Engineer: The target is the PRC barrel domain of ribosome maturation factor RimM from Arthrobacter sp.: DEGWYEHELVGLDVRVGDAVVGTISGLRTLPVQDLIVVESPDGKEILIPFVEEIVPEVNVGEKYILVTPPPGL

The starting binder is a nanobody: EVQLVESGGGLVQPGGSLTLSCAASGFTVSDYSMAWYRQAPGKKRELVAFIAGEDFRSYMDSVKGRFTISRDNAKNSVYLQMNSLRAEDTAVYYCAAFLVELGGISWGQGTLVTVSS

Here is the predicted structure of the unmutated complex.
């Protein structure tokens, strides 16, 4: 397990630029692709591939991840 | 029952073009993130193109500017337009749906793309 455990990620803000668009509610560790579960403020959940092209920054200390471009809202 | 059926693969010369199609049933493609992955012989399956929401699209670096992912909601289908094909694009291409209610990724059967002279 290179990287982060689920408990380190759950609760982090998901940012697009400076805007918070949701929070991490889970991490799905699958054989082909790790997925981040993002919950939007309206309660919808989406799955985002945990890859550098989509998630270029994870900052546990400041409690956010960056997603570029935005997830499907 | 969720199904993803890919089509459009084949043999093409370098520099050529192909359009891959993914017909979905059992869910509405506009409600979920969708992607194309590929797997070349001896390599792990990798994300090629990803589409979410109305306008979000992402591509692996090696295909940017050559491949375009798109969606036709009326046909409940996702497409991958592949232009300027290269030998290194040879792989089995898989349609993927990120179905949060089912806990992960739903895959199609794959369609083979061979780029060779």
């Amino acid at each position: 397990d290179e990287g982060w455990y689920e408990h380190e990620l759950v609760g982090l803000d998901v940012r697009v630029g400076d805007a918070v668009v949701g929070t991490i509610s889970g991490l799905r560790t699958l054989p082909v692709q790790d997925l981040i579960v993002v919950e939007s403020p309206d309660g919808k959940e989406i799955l985002i591939p945990f890859v550098e092209e989509i998630v270029p920054e994870v900052n546990v200390g400041e409690k956010y991840i960056l997603v570029t471009p935005p997830p499907g809202l | 029952e969720v199904q993803l059926v890919e089509s459009g693969g084949g043999l093409v010369q370098p520099g050529g073009s192909l359009t891959l199609s993914c017909a979905a049933s059992g869910f509405t493609v506009s409600d979920y993130s969708m992607a194309w992955y590929r797997q070349a012989p001896g390599k792990k399956r990798e994300l090629v193109a990803f589409i979410a929401g109305e306008d979000f699209r992402s591509y692996m670096d090696s295909v940017k500017g050559r491949f375009t992912i798109s969606r036709d909601n009326a046909k409940n289908s996702v497409y991958l337009q592949m232009n300027s094909l290269r030998a290194e694009d040879t792989a089995v291409y898989y349609c993927a749906a990120f179905l949060v209610e089912l806990g992960g990724i739903s895959w199609g059967q794959g369609t083979l793309v061979t780029v060779s002279s």

How does it sit?

Analyst: The structures and binding effects here, however plausible, are computed rather than measured. Numbering runs sequentially along each chain, with no antibody scheme. The binder's framework residues Y37, R45 and W107 surround target V32, and its L47 meets target P49. In CDR2, F50, F56 and S58 cover target P49, I54 and T68 to P70. In CDR3, F98, V100 and I105 lie across the target's strands.

Engineer: Does Y32D+L99I improve binding over the parent sequence, meaning the best design so far?

Analyst: No, predicted binding is on a par, so neither substitution is kept. CDR1 position 32 has no steady target contact as tyrosine or aspartate, and CDR3 position 99 only grazes target L47 either way.

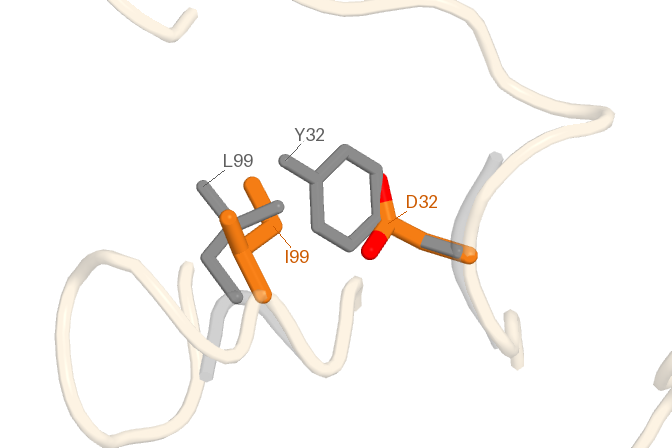
Y32D+L99I, with old side chains gray and new ones orange; target residues, blue in these close-ups, are too distant to appear here. Here and below, any dashes link polar atoms that lie close in one sampled model; the text counts only contacts that most of the models share.

Engineer: Is F98W predicted to be an improvement?

Analyst: No, a large step backward. Binder F98 rests against target L35, L47 and P49, and with tryptophan the binder cannot be placed reliably. The larger ring probably does not fit this hydrophobic patch.

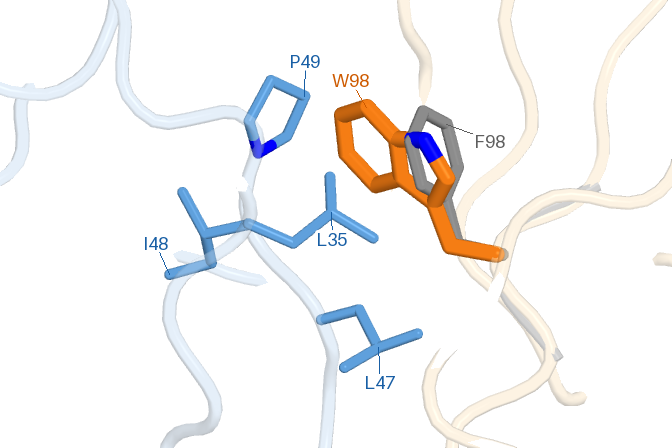
F98W laid onto the parent's pose, with target L35, L47, I48 and P49.

Engineer: Describe how F56Y+I105Y binds compared with the parent sequence.

Analyst: Far more weakly, by prediction. In the parent, binder F56 lies against target T68, P69 and P70, and binder I105 against target Q33 and L35. The variant has no dependable docking, so either the added hydroxyl at 56 or the bulkier ring at 105 could be responsible.

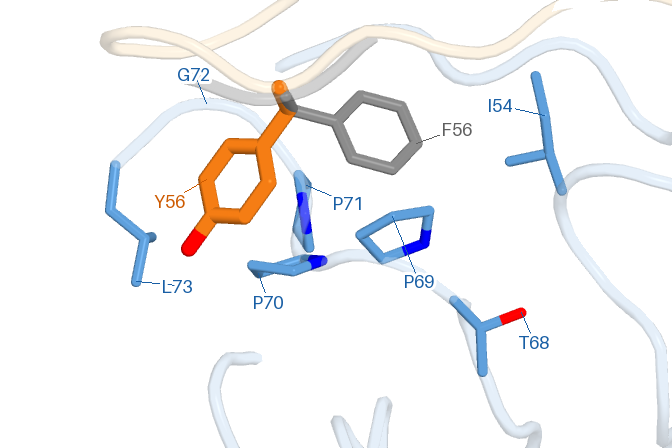
F56Y laid onto the parent's pose, near target I54 and T68 to L73.

Engineer: Does G104W+I105V improve binding?

Analyst: No, predicted binding declines sharply. Binder G104 skims target R28, L30, L35 and L47, so tryptophan may crowd them, while valine shortens the neighbouring side chain. No trustworthy complex emerges, and the effects cannot be separated.

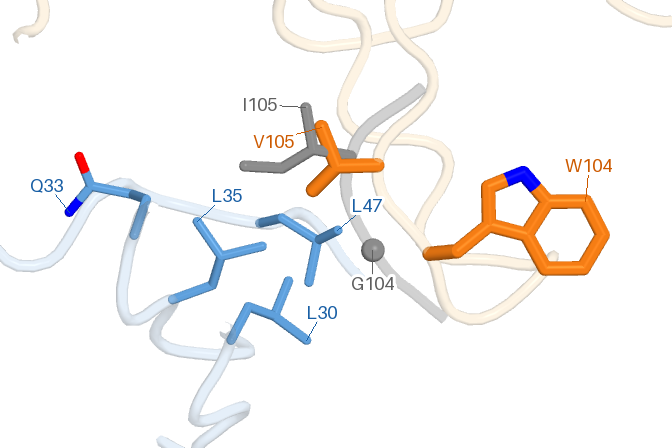
G104W+I105V laid onto the parent's pose, with target L30, Q33, L35 and L47.

Engineer: Is G104A an improvement on the parent sequence?

Analyst: No, it is predicted to be roughly equal and is not kept. The alanine only brushes target L30, so a methyl group seems to fit without contributing much.

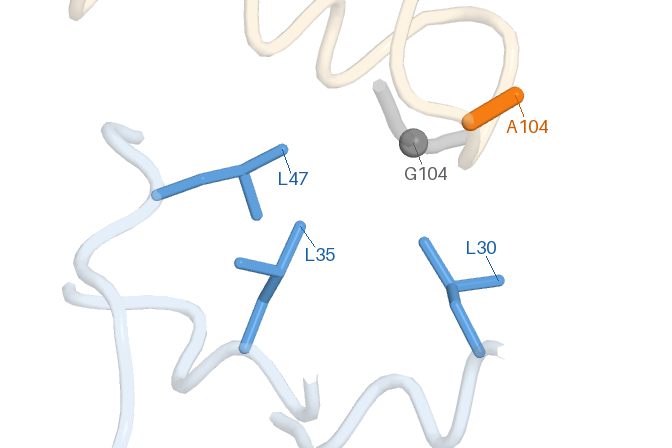
G104A beside target L30, L35 and L47.

Engineer: How does A52G compare?

Analyst: It is expected to bind much as the parent does. Neither residue at this CDR2 position holds a steady target contact, and the starting design remains the parent.

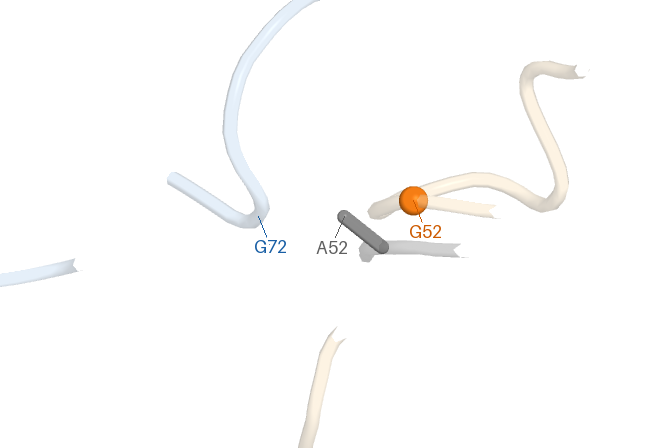
A52G with target G72.

Engineer: Does R57I+S58R improve binding?

Analyst: Yes, predicted binding improves, and this becomes the parent sequence. Binder S58 meets only target I54. The longer arginine keeps that contact, reaches target P69 and hydrogen-bonds to the side chain and backbone of T68. Binder position 57 merely trades a glancing touch on target P69 for one on P71.

Nearby, binder F50 shifts from target I54 to I48, binder M60 gains target V51 and E53, and binder F56 leaves target T68 and P69. The arginine's hydrogen bonds are a plausible cause, but this step does not separate the substitutions.

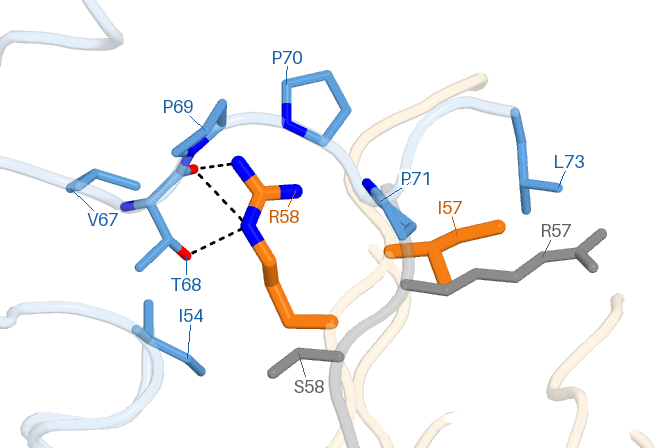
R57I+S58R with target I54 and V67 to P71.

Engineer: Is F98R predicted to be an improvement?

Analyst: No, a major setback, with no reliable binding arrangement. Arginine would bring a charge to where phenylalanine covers the nonpolar target L35, L47 and P49. Taken with F98W, this suggests the patch is selective for both size and hydrophobicity.

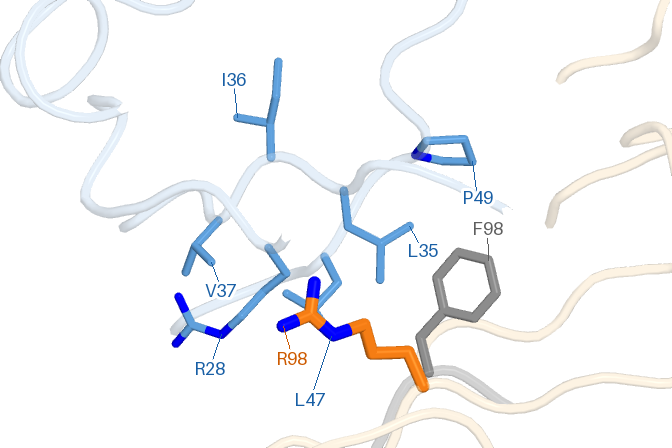
F98R laid onto the parent's pose, near target R28, L35, L47 and P49.

Engineer: Describe how A52V binds.

Analyst: More tightly, by prediction, so it joins the parent sequence. Alanine has no steady partner, whereas valine reaches target I46. Its branched side chain probably fills a gap beside that hydrophobic strand residue, which neither alanine nor glycine can span.

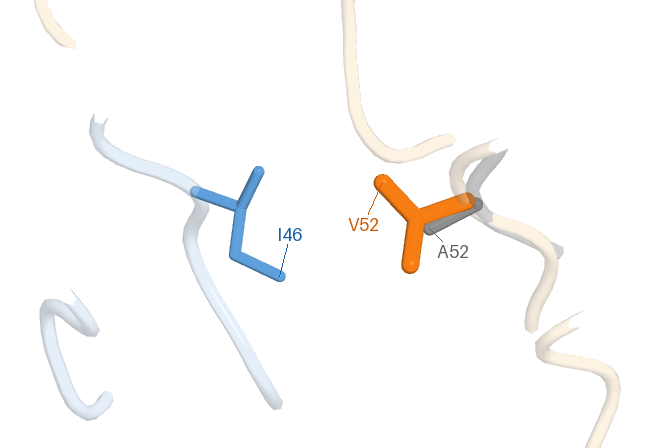
A52V beside target I46.

Engineer: Does F56S+I105L improve binding?

Analyst: No, predicted binding falls steeply. In the current parent, binder F56 sits against target V67, and binder I105 against target L30 and L35. Serine removes a hydrophobic ring and leucine moves a branch point. Either might matter, and the variant's placement is too uncertain to say more.

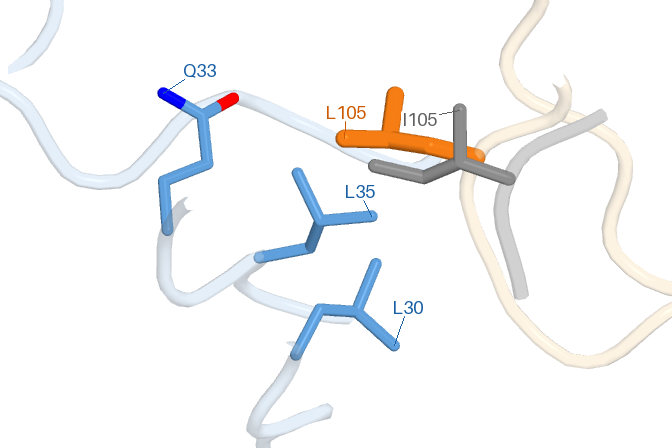
I105L with target L30, Q33 and L35.

Engineer: Is R58L an improvement?

Analyst: No, the prediction is a large step backward. Leucine still contacts target I54 and T68, but the hydrogen bonds to T68 disappear. Since this substitution comes alone, it suggests that nonpolar contact cannot replace the arginine's polar tip.

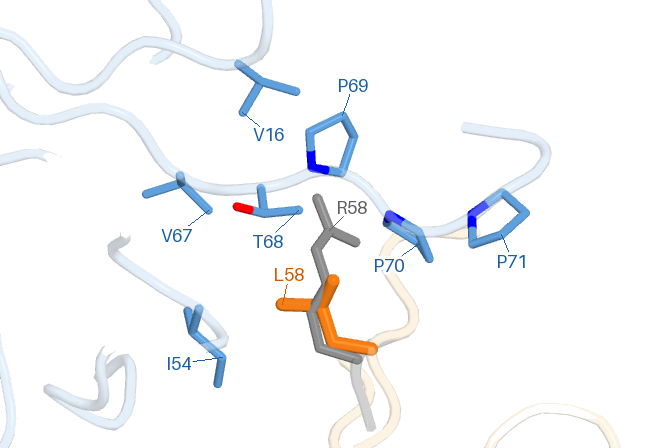
R58L with target I54 and V67 to P71.

Engineer: How does F50L bind compared with the parent sequence?

Analyst: It is predicted to bind more weakly. Binder F50 now spans target I48, P49 and I54, while leucine retains only P49. The broad ring seems necessary to cover this patch, and a new contact between binder R58 and target P70 does not make up the loss.

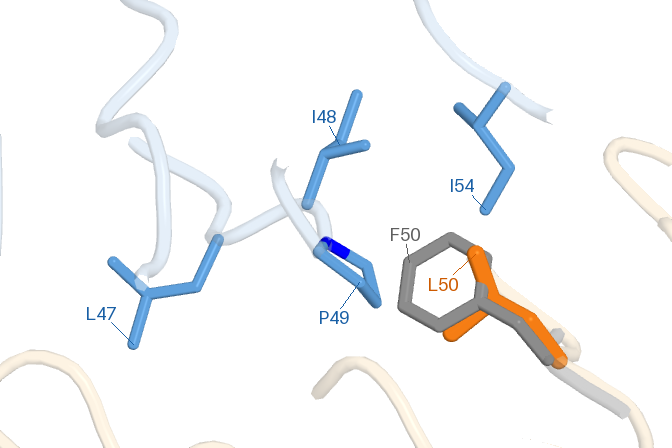
F50L with target L47, I48, P49 and I54.

Engineer: Does V52I+G104P improve binding?

Analyst: No, computed binding declines. Isoleucine meets target I46 as valine does, proline lightly touches target R28 and L30, and binder R58 adds packing against target T68. These contacts do not explain the decline, though proline could strain CDR3 or isoleucine could be too large.

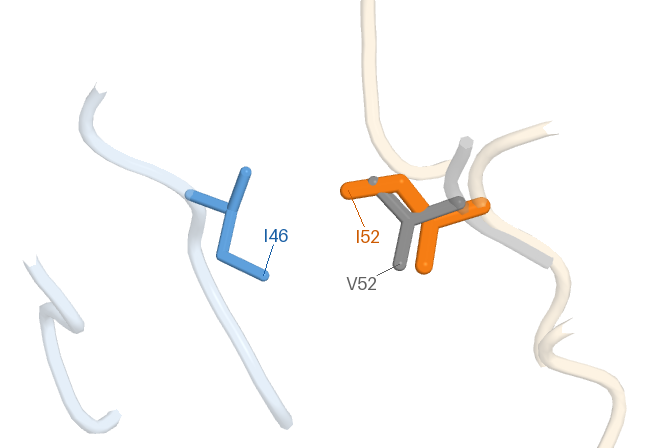
V52I beside target I46.

Engineer: Is R58Y+I105L predicted to be an improvement?

Analyst: No, it is far worse. Tyrosine lies against target E53 and I54 without the hydrogen bonds to T68, and leucine keeps target L30 but swaps L35 for Q33. Binder F56 gains target P70, while binder M60 loses target V51, E53 and I54. The missing hydrogen bonds echo R58L, although I105L may contribute.

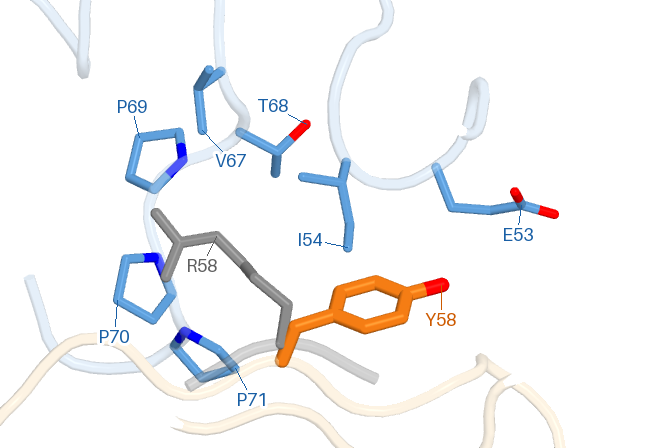
R58Y with target E53, I54 and V67 to P71.

Engineer: Describe how G103D+G104A binds.

Analyst: It is predicted to bind more tightly and becomes the parent sequence. Both positions still only graze target L30, with the aspartate also brushing target R28. However, binder V100 and L102 gain backbone hydrogen bonds to that arginine.

Replacing flexible glycines may steady the loop, and the aspartate's negative charge may suit R28. G104A alone is neutral in an earlier parent, which points to the aspartate or the pairing without settling which.

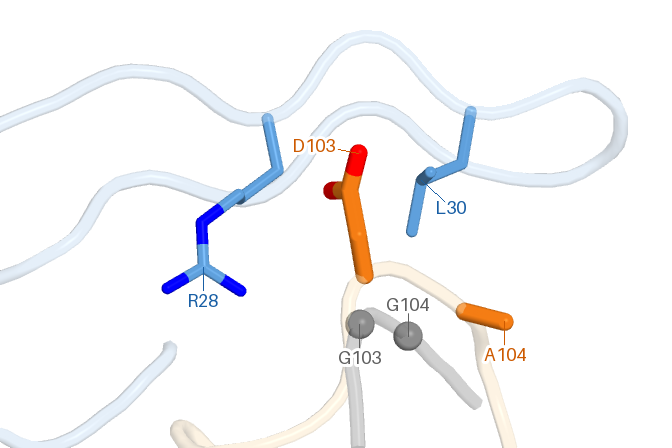
G103D+G104A with target R28 and L30.

Engineer: Does L99Y+I105F improve binding?

Analyst: No, predicted binding declines greatly. Position 99 stays marginal, while phenylalanine keeps target L30 and adds V32. Binder F56 gains target I48, but binder F50 loses target I54, binder F98 loses target P49, and binder L102 loses its hydrogen bond to target R28. The added bulk may shift the binder off those contacts.

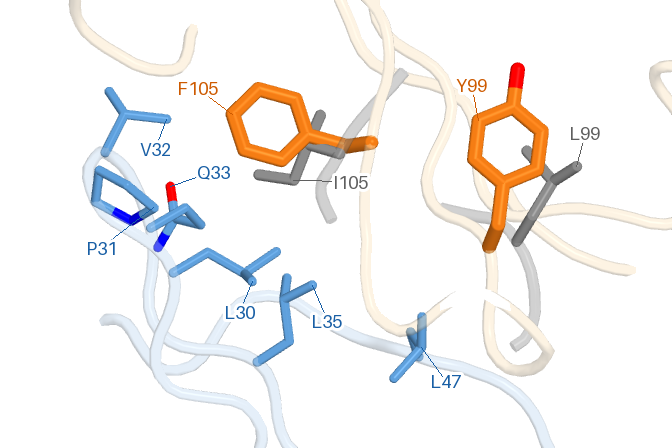
L99Y+I105F with target L30 to Q33, L35 and L47.

Engineer: Is I105Y alone an improvement?

Analyst: No, a large predicted loss. Tyrosine adds target Q33 to isoleucine's contact with L30, and binder F56 again gains target I48. Yet binder R45, F50 and F98 lose target V32, I54 and P49, respectively. The resemblance to the previous step suggests that a ring at 105 wedges the surfaces out of alignment.

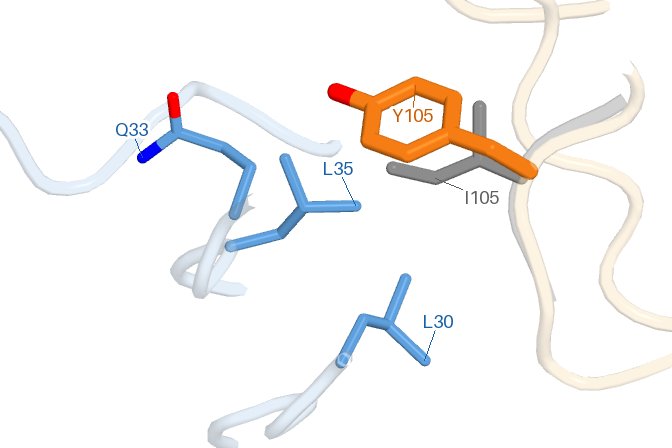
I105Y with target L30, Q33 and L35.

Engineer: How does R58V+D103G compare with the parent sequence?

Analyst: It is expected to bind far more weakly. Valine contacts target E53 and I54 but cannot reproduce the hydrogen bonds to T68. Glycine skims target R28 and L30 as aspartate does, yet the backbone bonds from binder V100 and L102 to R28 vanish. Binder Y59 also loses target P71, while binder I105 regains target L35. Both loops lose polar anchors, so neither substitution takes sole blame.

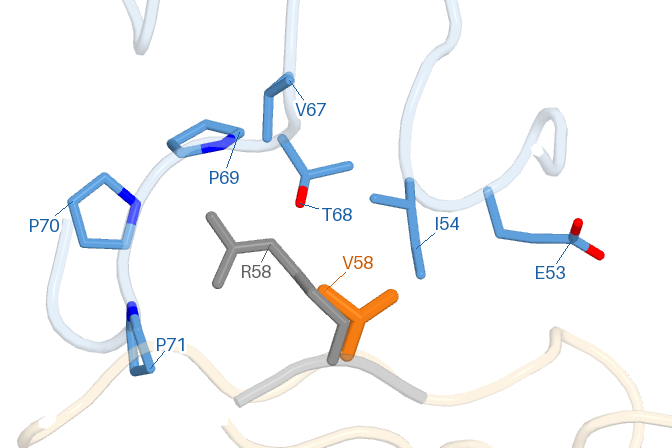
R58V with target E53, I54 and V67 to P71.

Engineer: Which design comes out best overall?

Analyst: The one carrying A52V+R57I+S58R+G103D+G104A, predicted to bind far better than the start, with a confidently modelled interface: EVQLVESGGGLVQPGGSLTLSCAASGFTVSDYSMAWYRQAPGKKRELVAFIVGEDFIRYMDSVKGRFTISRDNAKNSVYLQMNSLRAEDTAVYYCAAFLVELDAISWGQGTLVTVSS

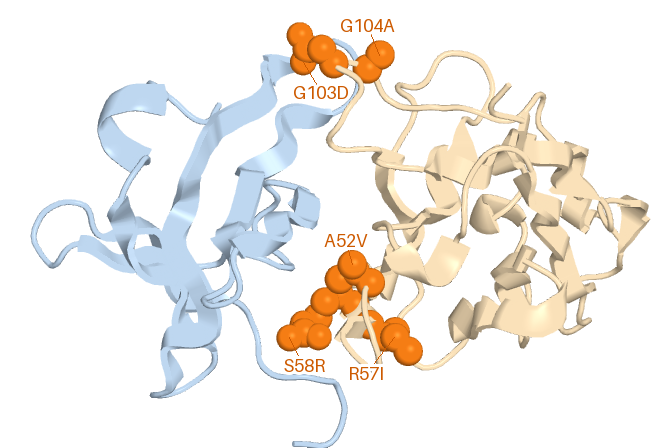
The final complex, with the target pale blue, the binder pale orange and side chains that differ from the start as orange spheres.

Engineer: What does this target want from a binder?

Analyst: The predictions favor a closely fitted hydrophobic centre flanked by hydrogen bonds. That means phenylalanine at binder 98 over target L35, L47 and P49, and at binder 50 over target I48, P49 and I54. Valine at binder 52 reaches target I46, and isoleucine at binder 105 suits target L30. Binder F56 against target V67 and the framework around target V32 remain, though neither is tested alone.

At the flanks, they favor arginine at binder 58 bonding to target T68, and the binder's D103 and A104 pair, with the CDR3 backbone engaging target R28. They disfavor extra bulk or positive charge at binder 98, a smaller side chain at 50, aromatic rings at 105 and replacements at 58 that forfeit its hydrogen bonds. Tryptophan and proline at binder 104 are also suspect, although each appears only alongside another substitution.